# Mutating a minibinder against bacterial acylphosphatase

An arginine near the start of a helix marks this site on bacterial acylphosphatase, with a glycine-rich loop and the target's terminal tyrosine nearby. Every structure and outcome described here is a computer prediction, not a laboratory measurement.

Target sequence: MDGMSWSDSSDKNDALHLIVSGRVQGVGFRAWAAREADRLGIKGLVRNLPDGSVEIVAEGAPELLERFCERLEAGNGYSRTDQLQKKRVSPQGFTRFSITY

Starting binder, 92 residues: NMTEKEFEEKYNILENLLAKEGTEGYKRALKTLRKLHKALKKFKKGKISKKEFKKYLEKFIKDVKAIKGITEKELMYVDMVMDYMENEYRKQ

The predicted pose of the binder on its target:
């Protein structure tokens, strides 16, 4: 028994670093992803990478992040997601979801 | 990557989409879109600096973000047009 526990109840969200590969640039994917994130209350950013993939940092409730990833895999009807790489990262405290140009 | 011809097609569609709306937000974004388009042509000819071209990019995006009621279709065309602009920016 240890009476000096300093665990605090933190209301932190989960955060994911995502790399979306496939036909995902030039097809409106970033704009669509931002709308999906807004609908789910997901915060973060999305940007195109020089290798043709899309990078997303997403913060939110774990269940909503899972739904967001499912949407990204399904695509916007004009895109084709070939691979979605996921990595847990520390939340940065984003207050909105933004497209970085 | 999008060709210049494909870009001009997407640009024309976006221009028409923004021009259909009569609100101040759409009018402002249309104006800055047209300025950005002219700036792109000068930038590709080396007539304006990378820093100056970036200011046109930022002005257009600021005005797009200020549009109330912008549709997903309009945003998707903004994204396609911006994809080309970013690639041209990076080429320098």

Each round makes one mutation in the parent, the best binder so far, and is judged against it.

## Round 1: leucine 75 to methionine

Q: Leu75, on the binder's fourth helix, grazes the target's Ala31 and Arg35. What happens with methionine?

A: Predicted binding is stronger, and this variant becomes the parent. Met75 brushes the target's Ala31, Ile99 and Tyr101, though such light contacts do not clearly explain the gain.

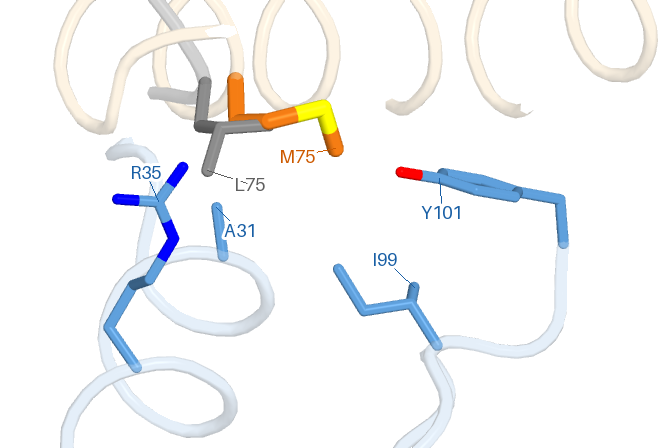
Leucine 75 (gray) to methionine (orange), with target Ala31, Arg35, Ile99 and Tyr101 in blue. The close-ups each come from a single predicted structure, whose polar contacts are dashed; the text goes by what most predictions agree on, which may be fewer bonds.

## Round 2: isoleucine 61 to methionine

Q: Ile61, on the binder's third helix, rests against the target's Tyr101. How does methionine compare?

A: Predicted affinity decreases sharply, so isoleucine stays. Met61 still meets that tyrosine, but the binder's Asp79 loses its hydrogen bond to the backbone of target Arg30. The stiffer, branched isoleucine may hold the interface in better register.

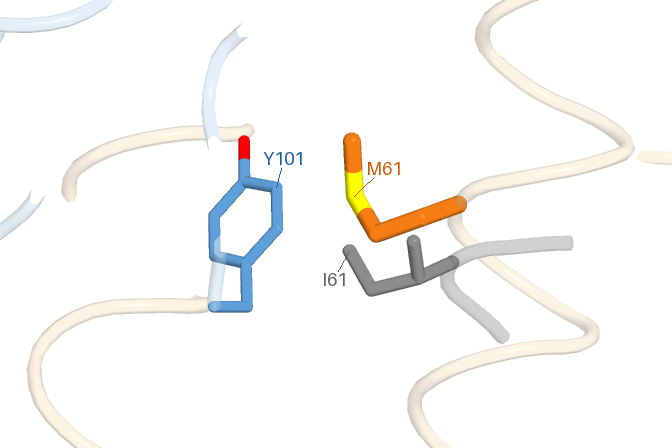
Isoleucine 61 to methionine, beside target Tyr101.

## Round 3: aspartate 79 to phenylalanine

Q: The binder's Asp79, on helix four, lies against target Gly28, Arg30 and Ala31, forming a salt bridge with the arginine and a hydrogen bond to its backbone. What does phenylalanine do?

A: It is expected to hurt badly and is dropped. The binder can no longer be placed reliably, probably because a bulky, uncharged ring supplies neither polar interaction.

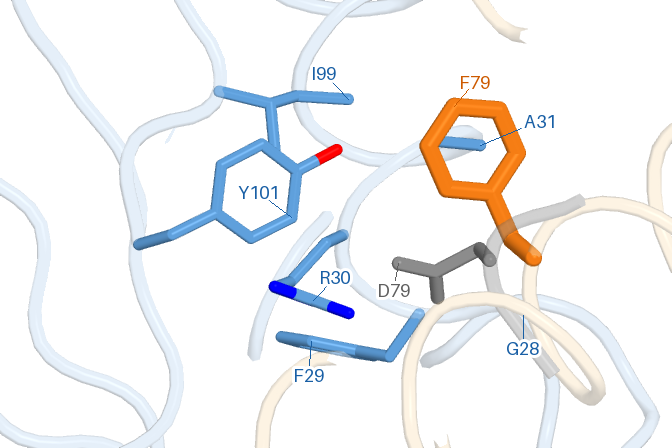
Aspartate 79 to phenylalanine, near target Gly28, Arg30 and Ala31.

## Round 4: aspartate 79 to leucine

Q: Leucine is closer in shape to the binder's Asp79. What if it takes that place beside target Arg30?

A: Predicted binding is much weaker, and the parent stands. Again no dependable arrangement emerges, suggesting that shape cannot replace the carboxylate's charge and hydrogen bonding.

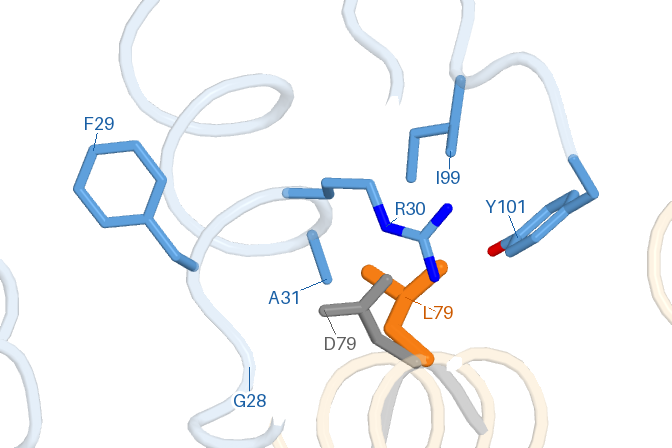
Aspartate 79 to leucine, overlaid on the parent's pose near target Gly28, Arg30 and Ala31.

## Round 5: aspartate 79 to tyrosine

Q: How does tyrosine, a ring with a hydroxyl, fare where the binder's Asp79 pairs with target Arg30?

A: It is predicted to be very harmful, so aspartate remains. Tyr79 contacts target Arg30, Ala31 and Ile99, and the binder's Asp83 picks up a salt bridge to that arginine. However, binder Ile61 and Met82 leave target Tyr101, and binder Met76 leaves target Gly28. All three replacements point to a need for a small, acidic side chain.

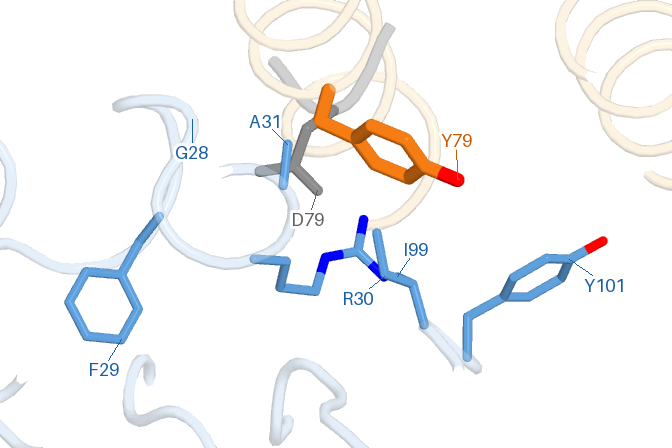
Aspartate 79 to tyrosine, with target Arg30, Ala31, Ile99 and Tyr101.

## Round 6: methionine 80 to asparagine

Q: Met80, on the binder's fourth helix, leans on Val27 in the target's loop. What follows from asparagine?

A: The mutation is expected to reduce affinity greatly and is set aside. The binder's placement becomes uncertain. A short, polar amide is probably a poor partner for valine's hydrocarbon surface.

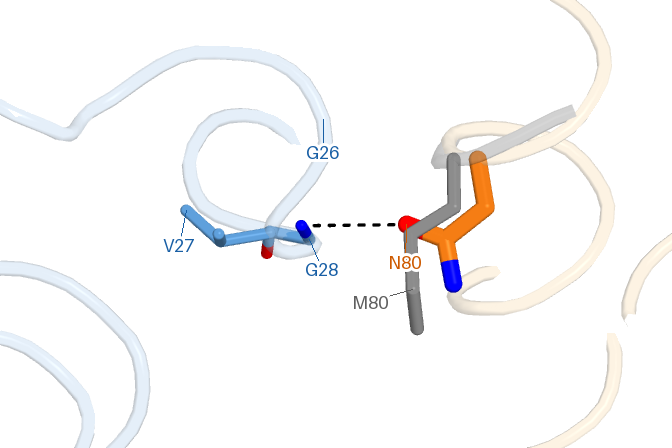
Methionine 80 to asparagine, by target Gly26, Val27 and Gly28.

## Round 7: glutamate 72 to phenylalanine

Q: Early in helix four, the binder's Glu72 touches target Arg35 and forms a salt bridge with target Arg39. What if it becomes phenylalanine?

A: Predicted affinity increases, and the mutation is carried forward. Phe72 gives up the salt bridge and settles against target Trp32 and Arg35. Covering this patch with a ring may be worth more than an ion pair that competes with water.

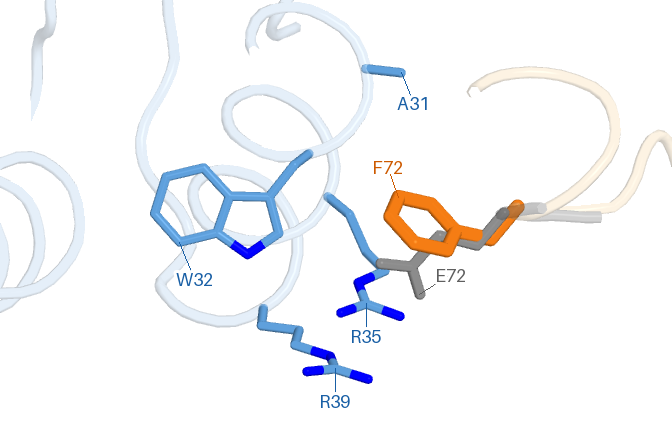
Glutamate 72 to phenylalanine, with target Trp32, Arg35 and Arg39.

## Round 8: lysine 65 to isoleucine

Q: Lys65, on the binder's third helix, only just reaches target Ile99. How does isoleucine do?

A: Predicted binding is far weaker, so lysine is retained. The complex has no trustworthy geometry. The faint original contact does not explain so large a loss, although lysine's reach or charge may matter.

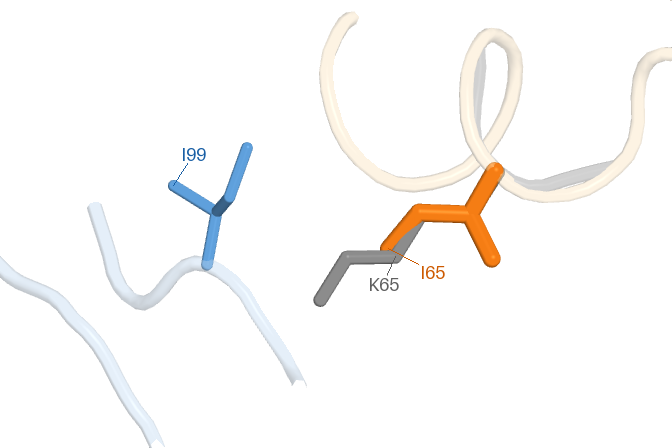
Lysine 65 to isoleucine, overlaid on the parent's pose beside target Ile99.

## Round 9: glutamate 86 to aspartate

Q: The binder's Glu86, late in helix four, forms a salt bridge with target Arg30 and rests on target Tyr101. What does a shorter acid do?

A: It is expected to hurt severely and is not kept. Asp86 loses the salt bridge and merely skims the tyrosine. The charge apparently needs glutamate's extra carbon to reach its partner.

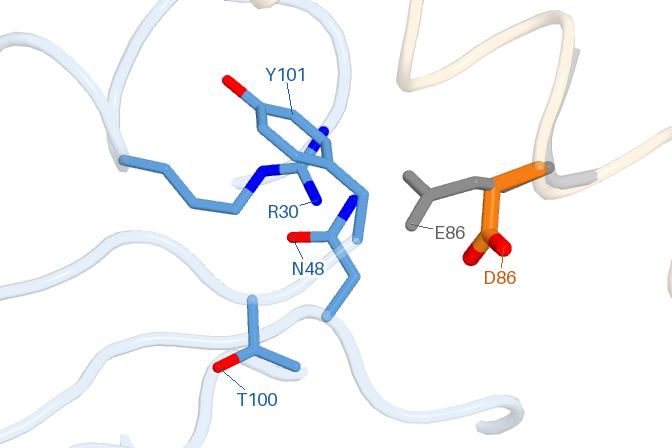
Glutamate 86 to aspartate, near target Arg30, Asn48 and Tyr101.

## Round 10: glutamate 86 to phenylalanine

Q: What if phenylalanine replaces the binder's Glu86 next to target Arg30 and Tyr101?

A: Predicted affinity decreases steeply, leaving the parent unchanged. No clear binding position is found. A ring might suit the tyrosine, but it cannot form the salt bridge, which is the likely cost.

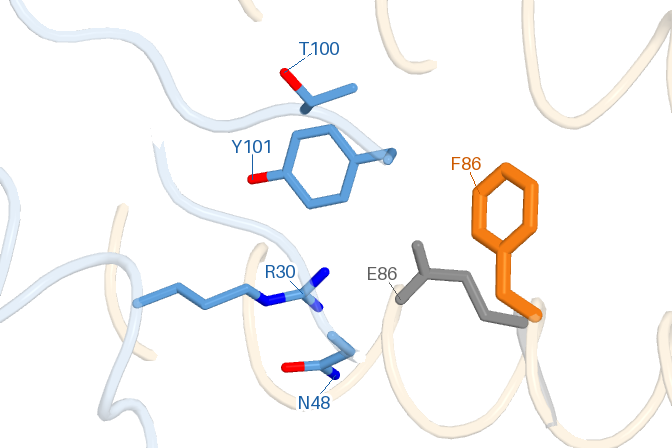
Glutamate 86 to phenylalanine, overlaid on the parent's pose near target Arg30, Asn48 and Tyr101.

## Round 11: glutamate 88 to tyrosine

Q: Glu88, on the binder's fourth helix, has no lasting contact with the target. What is the effect of tyrosine?

A: It is predicted to be harmful, and glutamate stays. Tyr88 finds no consistent partner either, so the contacts leave this result unexplained.

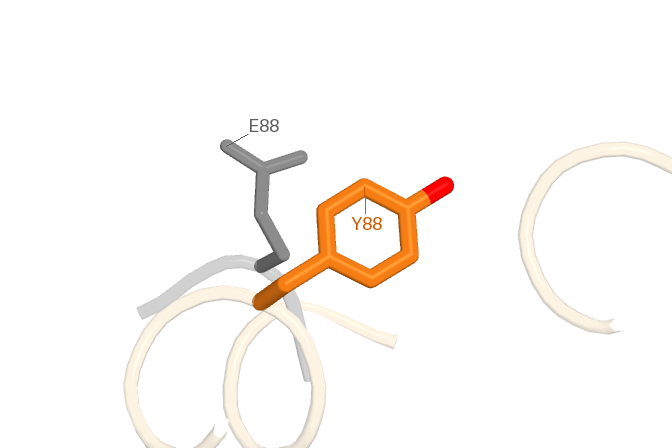
Glutamate 88 to tyrosine, with no target residue close enough to draw.

## Round 12: methionine 76 to glutamate

Q: The binder's Met76, on helix four, lies over target Gly28. How does glutamate fare there?

A: Predicted binding is weaker, and the mutation is discarded. Glu76 only grazes target Gly28 and Ala31, although binder Asp79 gains hydrogen bonds to the backbones of target Phe29 and Arg30. A charged group probably covers this surface less well than a nonpolar one.

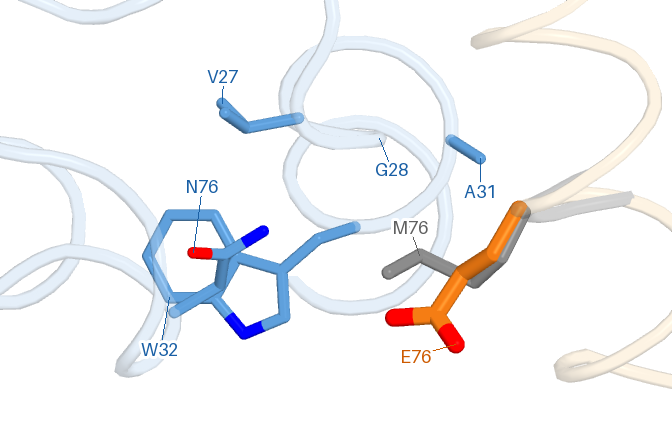
Methionine 76 to glutamate, with target Gly28, Ala31 and Trp32.

## Round 13: arginine 90 to tryptophan

Q: Near the end of helix four, the binder's Arg90 touches target Pro50. What happens with tryptophan?

A: It is expected to enhance affinity and joins the parent. Trp90 spreads across target Asn48, Leu49 and Pro50. The binder's Glu86 gains a hydrogen bond to that asparagine, its Asp83 gains a salt bridge with target Arg30, and its Asp79 now bonds to the arginine's backbone instead of through its own. The broad ring plausibly anchors this end of the helix.

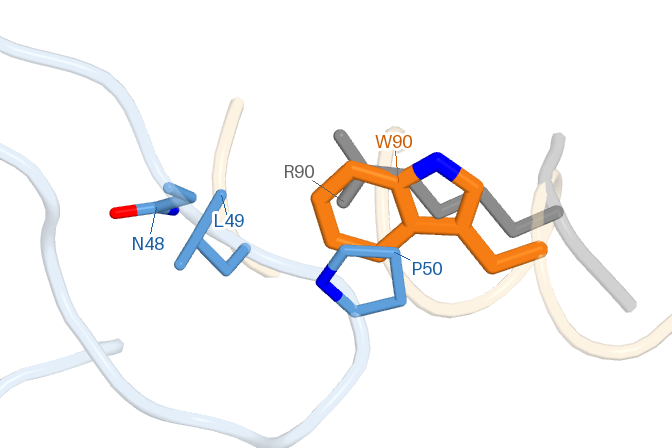
Arginine 90 to tryptophan, beside target Asn48, Leu49 and Pro50.

## Round 14: aspartate 83 to serine

Q: The binder's Asp83, on helix four, touches the target's Gln25 and Gly26, hydrogen-bonds to its Gly26 backbone and Asn48, and forms a salt bridge with its Arg30. What does serine do?

A: It is expected to help and is adopted. Ser83 hydrogen-bonds to the same three polar partners. Binder Lys65 gains a bond to the backbone of target Ile99, while binder Asp79 shifts its hydrogen bond to the backbone of target Gly28 and loses packing against target Arg30 and Ala31. With two other binder acids already at the arginine, a small neutral group may ease charge crowding.

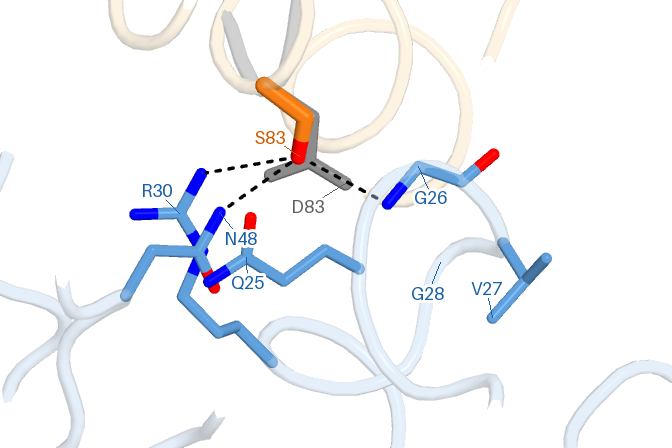
Aspartate 83 to serine, with target Gln25, Gly26, Arg30 and Asn48.

## Round 15: methionine 76 to isoleucine

Q: The binder's Met76 now covers target Gly28 and Ala31. How does isoleucine compare?

A: It is predicted to be harmless but no real gain, so methionine stays. Ile76 keeps only the glycine contact, and binder Ser83 loses its hydrogen bond to target Arg30. Taken with the glutamate result, this suggests that nonpolar character matters more here than exact shape.

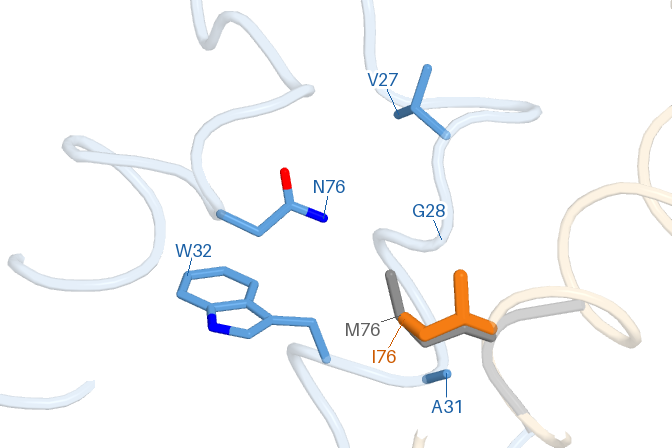
Methionine 76 to isoleucine, near target Gly28, Ala31 and Trp32.

## Round 16: glutamate 86 to leucine

Q: The binder's Glu86 now pairs with the target's Arg30, hydrogen-bonds to its Asn48 and rests on its Tyr101. What if it becomes leucine?

A: Predicted affinity decreases greatly, and the parent is kept. Leu86 holds the tyrosine contact but loses both polar links. As with aspartate and phenylalanine, the likely cause is that no negative charge from this position reaches the arginine.

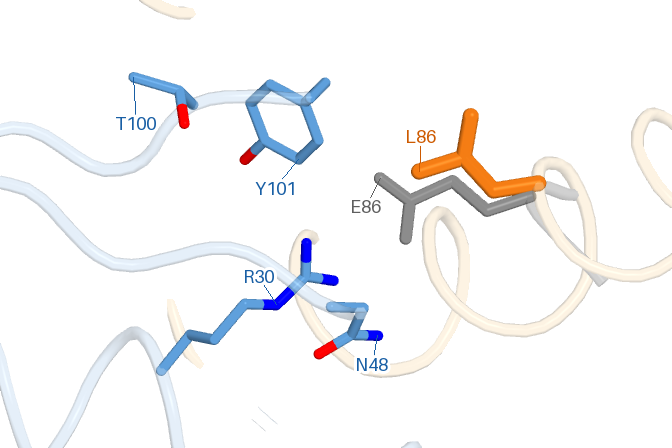
Glutamate 86 to leucine, with target Arg30, Asn48 and Tyr101.

## The final design and what the target wants

The best design carries leucine 75 to methionine, glutamate 72 to phenylalanine, arginine 90 to tryptophan and aspartate 83 to serine. Its predicted binding is far stronger than the starting binder's, and its interface is modelled with confidence.

Final sequence: NMTEKEFEEKYNILENLLAKEGTEGYKRALKTLRKLHKALKKFKKGKISKKEFKKYLEKFIKDVKAIKGITFKEMMYVDMVMSYMENEYWKQ

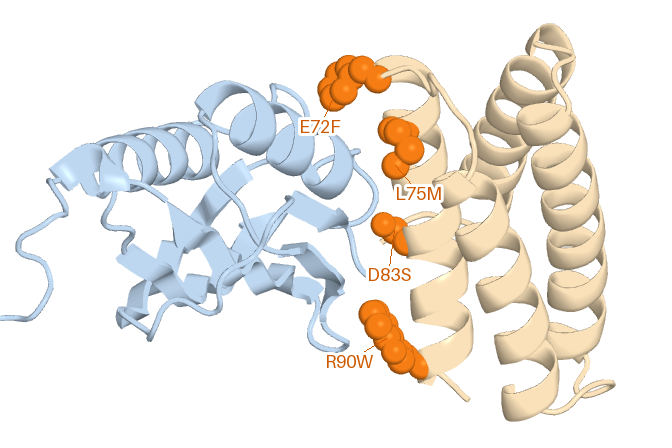
The final complex, with the target pale blue, the binder pale orange and side chains that differ from the start as orange spheres.

The predictions favor a helix that meets the target's Arg30 with a precise polar set: aspartate at binder position 79, glutamate at 86 and a small, neutral serine at 83. They also favor aromatic rings at both ends, with binder Phe72 against target Trp32 and Arg35, and binder Trp90 across target Asn48 to Pro50.

Between those ends, they prefer nonpolar binder residues: methionine at 75, methionine or isoleucine at 76 over target Gly28, and methionine at 80 on target Val27. From the third helix, they favor binder Ile61 and Lys65 beside the target's tail.

The changes to avoid, by these predictions, are removing the acid at binder position 79 or 86, shortening it at 86, and putting polar groups at 76 or 80. Even binder positions with little or no target contact, such as 65 and 88, should not be assumed free to change.